Engineer: The target is the bacterial chemotaxis protein CheA: MVGSSTELDKSLIERIIDPLTHLVRNSLDHGIEMPEKRLEAGKNVVGNLILSAEHQGGNICIEVTDDGAGLNRERILAKAISQGMAVNENMTDDEVGMLIFAPGFSTAEQVTDVSGRGVGMDVVKRNIQEMGGHVEIQSKQGSGTTIRILLPLTLAILDGMSVRVAGEVFILPLNAVMESLQPREEDLHPLAGGERVLEVRGEYLPLVELWKVFDVEGAKTEATQGIVVILQSAGRRYALLVDQLIGQHQVVVKNLESNYRKVPGISAATILGDGSVALIVDVSALQGLNREQRMAITAA

The starting minibinder is: MKELYEEFVFEFNANDGDDLEEALEFFKNKKGKPKDPLMEIIKEALFEMLEILKELAPKDKNKNIKIILEFKFVKR

Modelled complex:
């Protein structure tokens, strides 16, 4: 299931932002005490709010921790009873803390989104659960609160080779890459119909020019000025012309929904560590797209 | 036991927008990136959340709050 990685990456980012913002606001506004109260409790008058993210087994663990007042056990139990919930005095502090995620328990009188609607803790939990994640809470009255979000590692991970064509970055699946070389003019041979082949160690490989396939302006159009990556797909090999190689790394390709638009020759997209977007090439599709372009030209 | 981790820690005052802007600029320019692409997506989400929050001091201006960002990545 492969589709537009850029749209999936943006969707994940947007879904995480709202829960985190809500948790941070709660810690800033309601968790951490006024300096006078902190001093009376023997605390540092400067409150701490810790935002952390790390791998934890098969999950990403995001934590929001404050050293504030912690959850008030007595107040939470009283509110739970007033709402008719089944509670008892033997519940642990963590069990009592989880009550704040119950539907309708934590109203959003403190924070509203841009639409004017309040955001409760039950909405935070629901948003995380819809992503396949889990929310946990640890709180000790007087000491503070930690809310932990666990998100599963369900995204596809691709080993890729980054290449550049003019101002664009493309990702080649590494398992399709055989080798790279700088072509020489003597190894390039024209065929009837305007196609070229590249001779490599006695074999003749179709030359696919990535700038032509995607109509990229500003690319190096002279083959001898670029780099050729020899690709293998479905038992066939061909030579892909790019401007330069950037490097090898793992990229995240999110599971794609069937209703996303497909871009011919592109299997997915991703966001690189510098915030830029890279397109993941569909290696099996490139030769067909090149042929279609040639047929359109000759029909004109 | 043998996985290598990188840890990045930044601190800033919640009431000081200039401190937040410096933290955001530092994170955007940091070259030590995790090798895990999913963690890069989470890092970007955290940066965007901080952009939204840069105008959000505590409602009570007398609170003094230090915000600490901690990232722990698998390096390889």
């Amino acid at each position: 299931m492969v589709g537009s990685s850029t749209e999936l990456d943006k969707s994940l980012i947007e879904r995480i932002i709202d829960p985190l913002t809500h948790l941070v606001r709660n810690s800033l506004d309601h968790g951490i005490e006024m300096p006078e109260k902190r001093l009376e409790a023997g605390k540092n008058v400067v409150g701490n709010l810790i935002l952390s993210a790390e791998h934890q087994g098969g999950n990403i663990c995001i934590e929001v921790t404050d050293d504030g007042a912690g959850l008030n056990r007595e107040r939470i139990l009283a509110k739970a009873i007033s709402q008719g919930m089944a509670v008892n005095e033997n519940m642990t502090d963590d069990e009592v803390g989880m009550l704040i995620f119950a539907p309708g328990f934590s109203t959003a009188e403190q924070v509203t989104d841009v639409s004017g609607r309040g955001v409760g803790m039950d909405v935070v939990k629901r948003n995380i659960q819809e992503m396949g994640g889990h929310v946990e809470i640890q709180s000790k009255q007087g000491s503070g609160t930690t809310i932990r979000i666990l998100l599963p590692l369900t995204l596809a991970i691709l080993d890729g080779m980054s290449v550049r064509v003019a101002g664009e970055v493309f990702i080649l699946p590494l398992n399709a890459v055989m080798e790279s070389l700088q072509p020489r003019e003597e190894d390039l041979h024209p065929l009837a119909g305007g196609e070229r082949v590249l001779e490599v160690r006695g074999e003749y490989l179709p030359l696919v020019e990535l700038w032509k396939v995607f109509d990229v302006e500003g690319a190096k159009t002279e083959a001898t000025q670029g780099i050729v990556v020899i690709l293998q797909s479905a038992g066939r090999r061909y030579a892909l012309l790019v401007d330069q190689l950037i490097g090898q790394h793992q990229v995240v390709v999110k599971n794609l929904e069937s209703n996303y638009r497909k871009v011919p020759g592109i299997s997915a997209a991703t966001i690189l560590g510098d915030g830029s977007v890279a397109l993941i090439v569909d290696v099996s599709a490139l030769q067909g797209l090149n042929r279609e372009q040639r047929m359109a030209i000759t029909a004109a | 036991m043998k996985e290598l981790y990188e840890e990045f820690v930044f601190e800033f005052n919640a009431n000081d927008g200039d401190d937040l802007e410096e933290a955001l600029e530092f994170f955007k320019n940091k070259k030590g990136k995790p090798k895990d692409p999913l963690m890069e997506i989470i890092k970007e989400a955290l940066f965007e959340m901080l952009e939204i929050l840069k105008e959000l001091a505590p409602k009570d201006k007398n609170k003094n709050i230090k915000i600490i960002l901690e990232f722990k990545f698998v390096k390889r």

Analyst: All structures and binding effects here are computed predictions, with no experimental test behind them.

Engineer: What does L53->V do in the binder's second helix?

Analyst: Predicted binding is about the same, so leucine stays. Leucine rests against target V24, while the shorter valine only grazes target V24, L49 and L51. The pose shifts, bringing binder I52 onto target T21 and V24 but breaking binder D36's hydrogen bond to target H55.

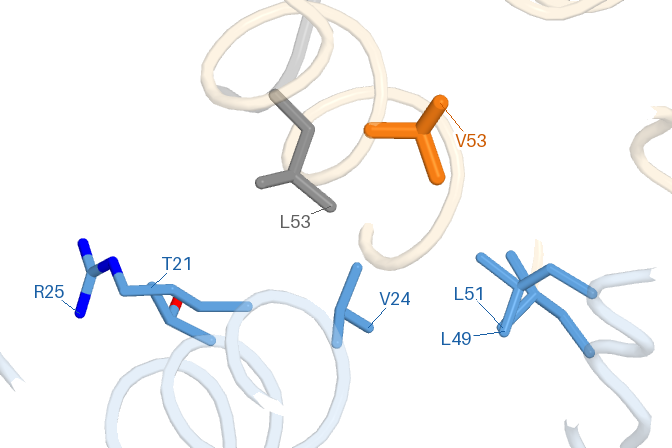
Binder L53->V, with the old side chain gray, the new one orange, and target residues including V24, L49 and L51 blue. The close-ups each come from a single predicted structure, whose polar contacts are dashed; a bond that most other predictions lack is treated as absent in the text.

Engineer: And L56->V, a turn further along?

Analyst: It scores level with the working design and is not kept. Both side chains lie against target R25, suggesting that a smaller branched hydrophobe can fill this role.

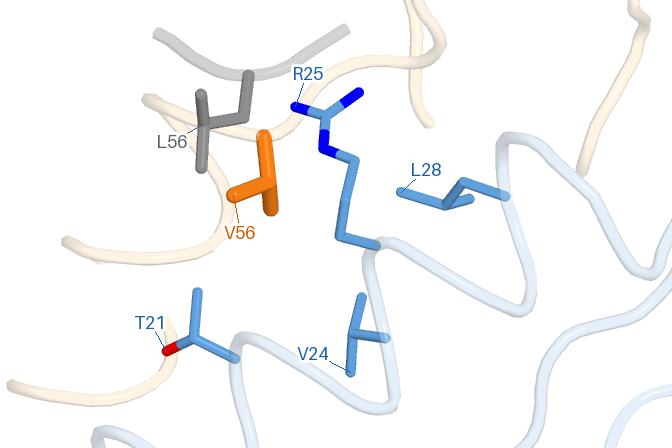
Binder L56->V beside target T21, V24, R25 and L28.

Engineer: What about E70->K, in the binder's second strand?

Analyst: That is predicted to strengthen binding, and it enters the working design. Like glutamate, lysine touches target I50 and S52 and makes backbone hydrogen bonds with target L51 and A53. Reversing the charge may suit the nearby acidic target E54, but no new salt bridge appears to confirm that.

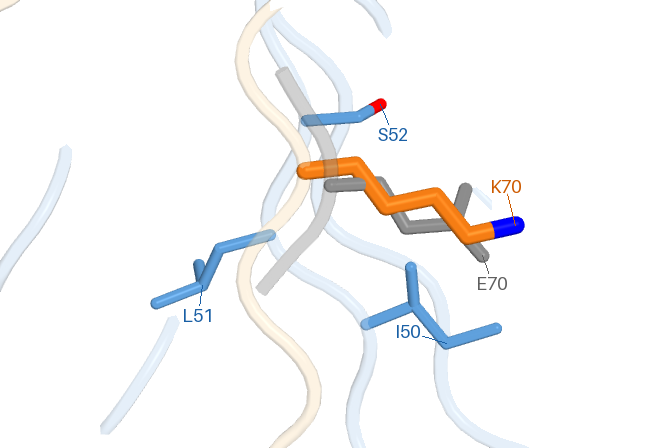
Binder E70->K with target I50, L51 and S52.

Engineer: How does L38->W fare, early in the second helix?

Analyst: Predicted affinity is lower, so leucine remains. Leucine contacts target I60. Tryptophan also reaches target M131, L151 and L155, and hydrogen-bonds to the L155 backbone. These added contacts don't explain the loss, though the bulky ring may be hard to accommodate.

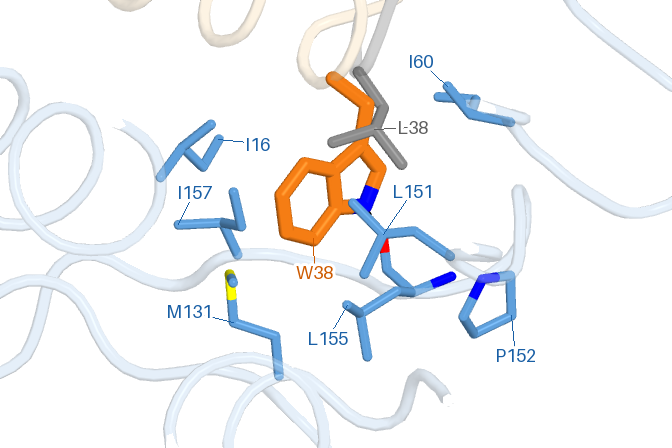
Binder L38->W among target residues including I60, M131, L151 and L155.

Engineer: Back on the strand, what follows from K70->P?

Analyst: A predicted loss, and lysine stays. Proline still touches target I50 and S52, but the backbone hydrogen bonds to target L51 and A53 disappear. It lacks an amide hydrogen and restricts the backbone, which probably disrupts pairing between the strands.

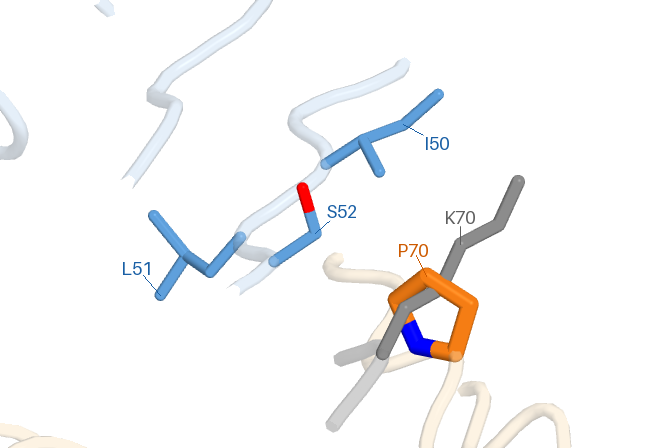
Binder K70->P alongside target I50, L51 and S52.

Engineer: What happens with N62->K, in the loop between helix and strand?

Analyst: Predicted binding is essentially unchanged, and the replacement is dropped. Either residue leans on target M34, and the added charge finds no partner.

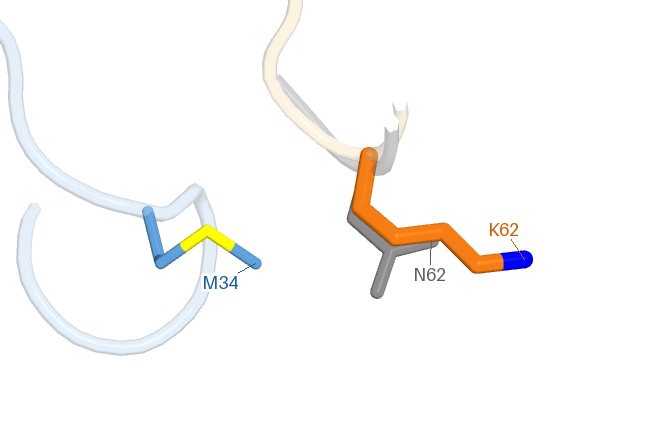
Binder N62->K next to target M34.

Engineer: This round repeats L53->V, now with binder K70 present. How does it score?

Analyst: Above the working design, so valine is carried forward. Here leucine only brushes target V24 and L28, and valine is similarly loose against target V24, L49 and L51. The binder repositions, setting its I41 against target I60 and its I42 against target A53 and E54, while giving up some other contacts. The predicted gain may come from this reseating of the helix.

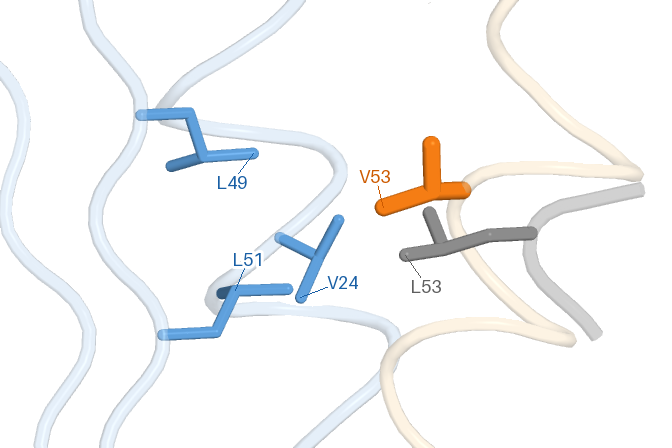
Binder L53->V near target V24, L49 and L51, with the old binder overlaid on the new pose.

Engineer: What does I68->T do in the strand?

Analyst: It is predicted to weaken binding and is set aside. Threonine preserves the backbone pairing with target L49 and L51 and the contact with target I50, but trades packing against target N48 for a hydrogen bond. Binder E44 also loses its hydrogen bond to target S11. Reduced nonpolar surface may be a cost in this design.

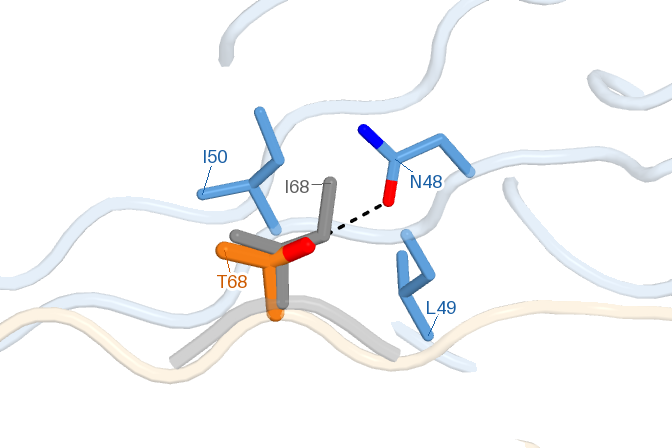
Binder I68->T with target N48, L49 and I50.

Engineer: And L56->A, in the helix?

Analyst: That brings a large predicted loss, so leucine is retained. In the working design it spans target V24, R25 and L28, whereas alanine scarcely reaches R25 and L28, and the pose moves. Since valine was tolerated earlier, this site seems to need more hydrophobic bulk than a methyl group.

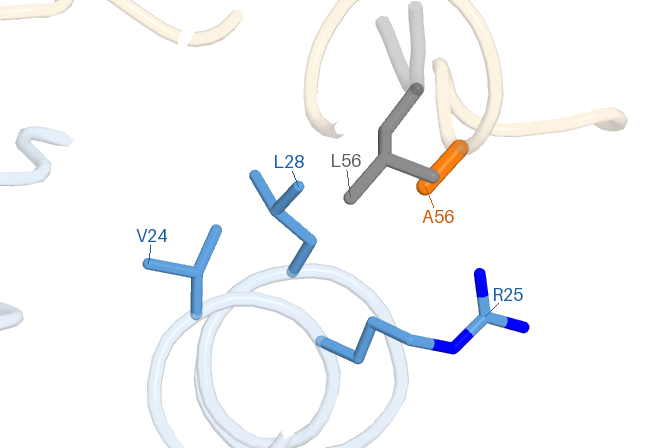
Binder L56->A facing target V24, R25 and L28.

Engineer: What about I52->A, a turn earlier?

Analyst: It scores below the working design, which keeps isoleucine. That side chain covers L20, T21 and V24 on the target's helix. Alanine holds no lasting contact and the binder shifts, probably because this largely nonpolar patch is left unfilled.

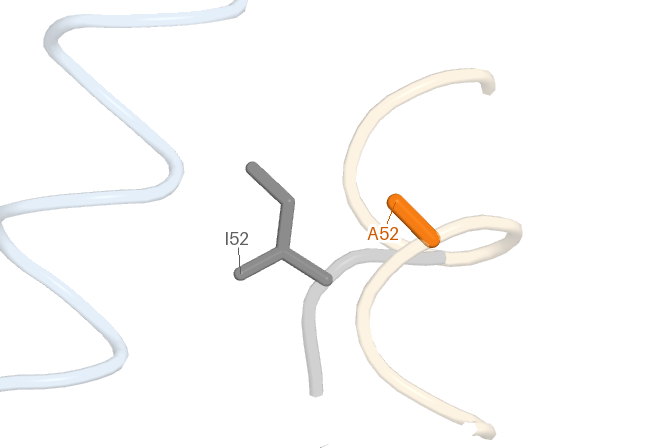
Binder I52->A, with the old binder overlaid on the new pose and no target residue near enough to draw.

Engineer: How does D60->N turn out, at the helix's end?

Analyst: Predicted affinity is higher, and asparagine joins the working design. Aspartate placed its negative charge near target D29. The neutral amide instead hydrogen-bonds to D29 and rests against target L28, while binder K63 gains packing with target I32. Exchanging repulsion for a hydrogen bond is the likely benefit.

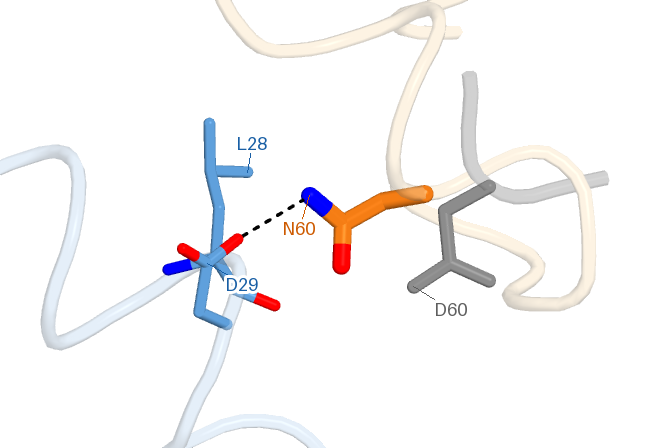
Binder D60->N beside target L28 and D29.

Engineer: With binder N60 in place, what does I68->T do?

Analyst: It makes little predicted difference this time, and isoleucine stays. Threonine again swaps packing against target N48 for a hydrogen bond and preserves the strand pairing, but nothing is lost elsewhere. Its cost apparently depends on the surrounding design.

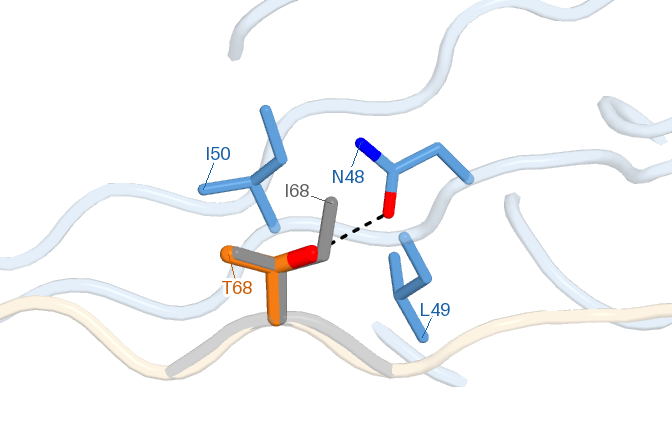
Binder I68->T alongside target N48, L49 and I50.

Engineer: And E44->Q, in the helix?

Analyst: The two designs score about equally, so glutamate remains. Glutamine keeps the contact with target I13 and removes a negative charge near target E14, but loses the hydrogen bond to target S11. Those effects may cancel.

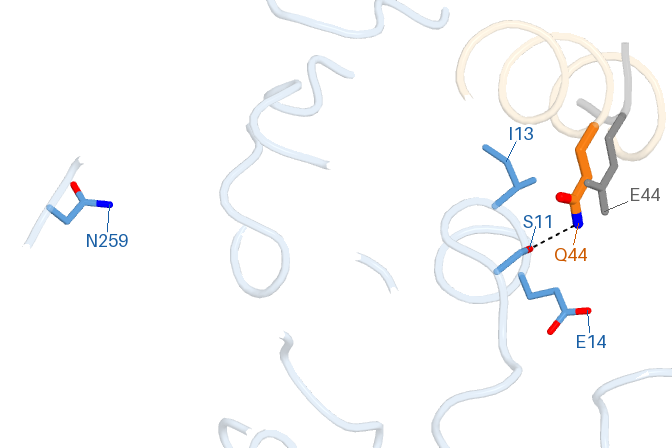
Binder E44->Q with target S11, I13, E14 and N259.

Engineer: What comes of I68->M, in the strand?

Analyst: A predicted loss, so it is not adopted. Methionine maintains the backbone pairing and touches target I50, but loses target N48 as the pose shifts. Isoleucine and threonine both branch near the backbone, which favors strands, and flexible methionine may support this one less well.

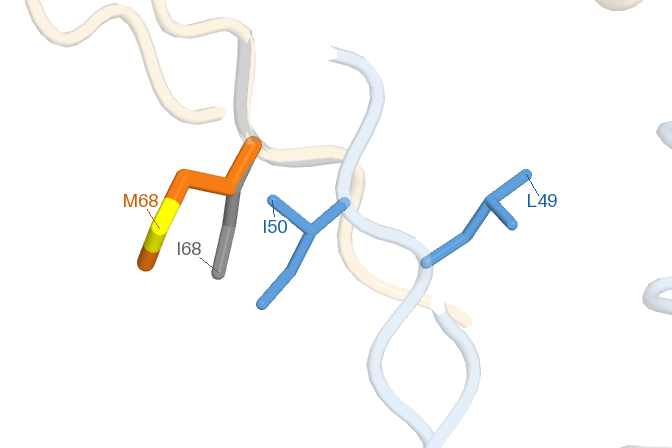
Binder I68->M near target L49 and I50, with the old binder overlaid on the new pose.

Engineer: How about L38->I, near the helix's start?

Analyst: Predicted affinity holds about steady, and leucine is kept. Leucine now touches target H55 and L153, while isoleucine retains only H55. The site appears to accept a similarly sized hydrophobe more readily than tryptophan.

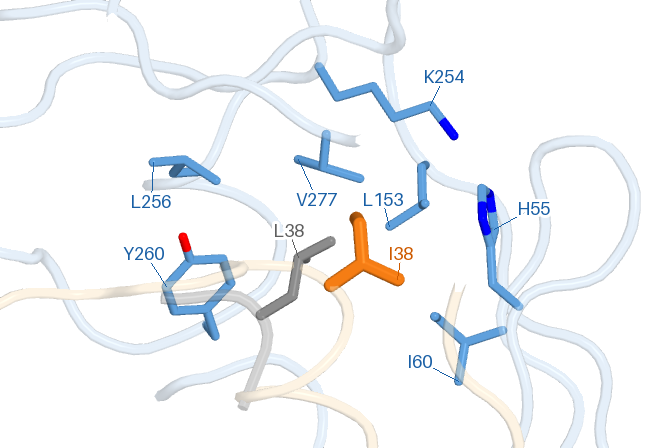
Binder L38->I among target residues including H55, I60 and L153.

Engineer: What does L56->P do in that helix?

Analyst: It is predicted to weaken binding greatly and is discarded. Leucine's packing against target V24, R25 and L28 vanishes, with no stable contact from proline. The pose changes, and binder I41 and I42 lose contacts too. Proline probably distorts the helix as well as removing hydrophobic bulk.

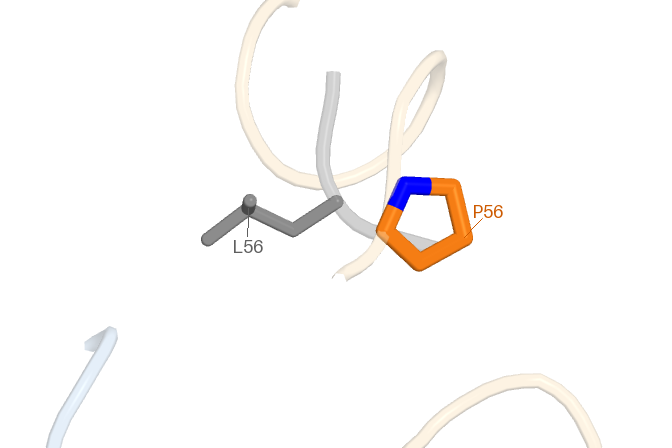
Binder L56->P, with the old binder overlaid on the new pose and no target residue close enough to show.

Engineer: Which design is best overall?

Analyst: The one carrying E70->K + L53->V + D60->N, which scores far above the start and has a confidently predicted interface: MKELYEEFVFEFNANDGDDLEEALEFFKNKKGKPKDPLMEIIKEALFEMLEIVKELAPKNKNKNIKIILKFKFVKR

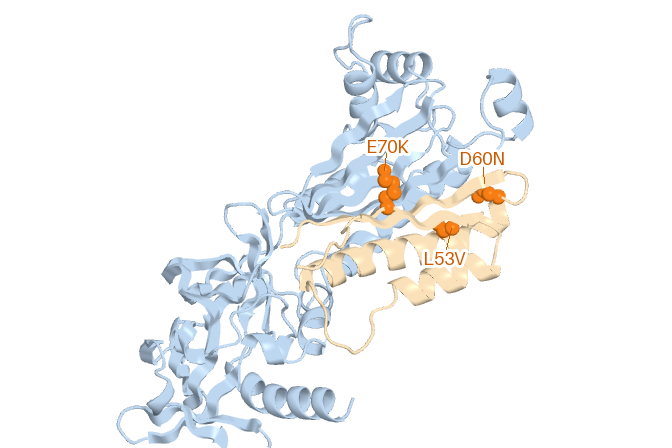
The final complex, with the target pale blue, the binder pale orange and side chains that differ from the start as orange spheres.

Engineer: So what does this target want from a binder?

Analyst: The predictions favor a helix with a hydrophobic face, alongside a strand that pairs with the target's own. Binder I52 and L56 cover the target helix from L20 to L28, and both appear to need substantial aliphatic side chains. Binder I41, I42, L46 and M49 extend that face, though no round tests them. Binder N64, K66, I68 and K70 pair through their backbones with target G47, L49, L51 and A53, with isoleucine the most dependable choice tried at 68.

Elsewhere on the binder, the predictions favor a neutral amide at 60, opposite target D29, and lysine over glutamate at 70. Valine at 53 helps only in the round with K70 present, so a replacement's value can depend on the rest of the design. They argue against alanine at 52 or 56, proline at 56 or 70, methionine at 68, and tryptophan at 38, even though that ring touches more of the target.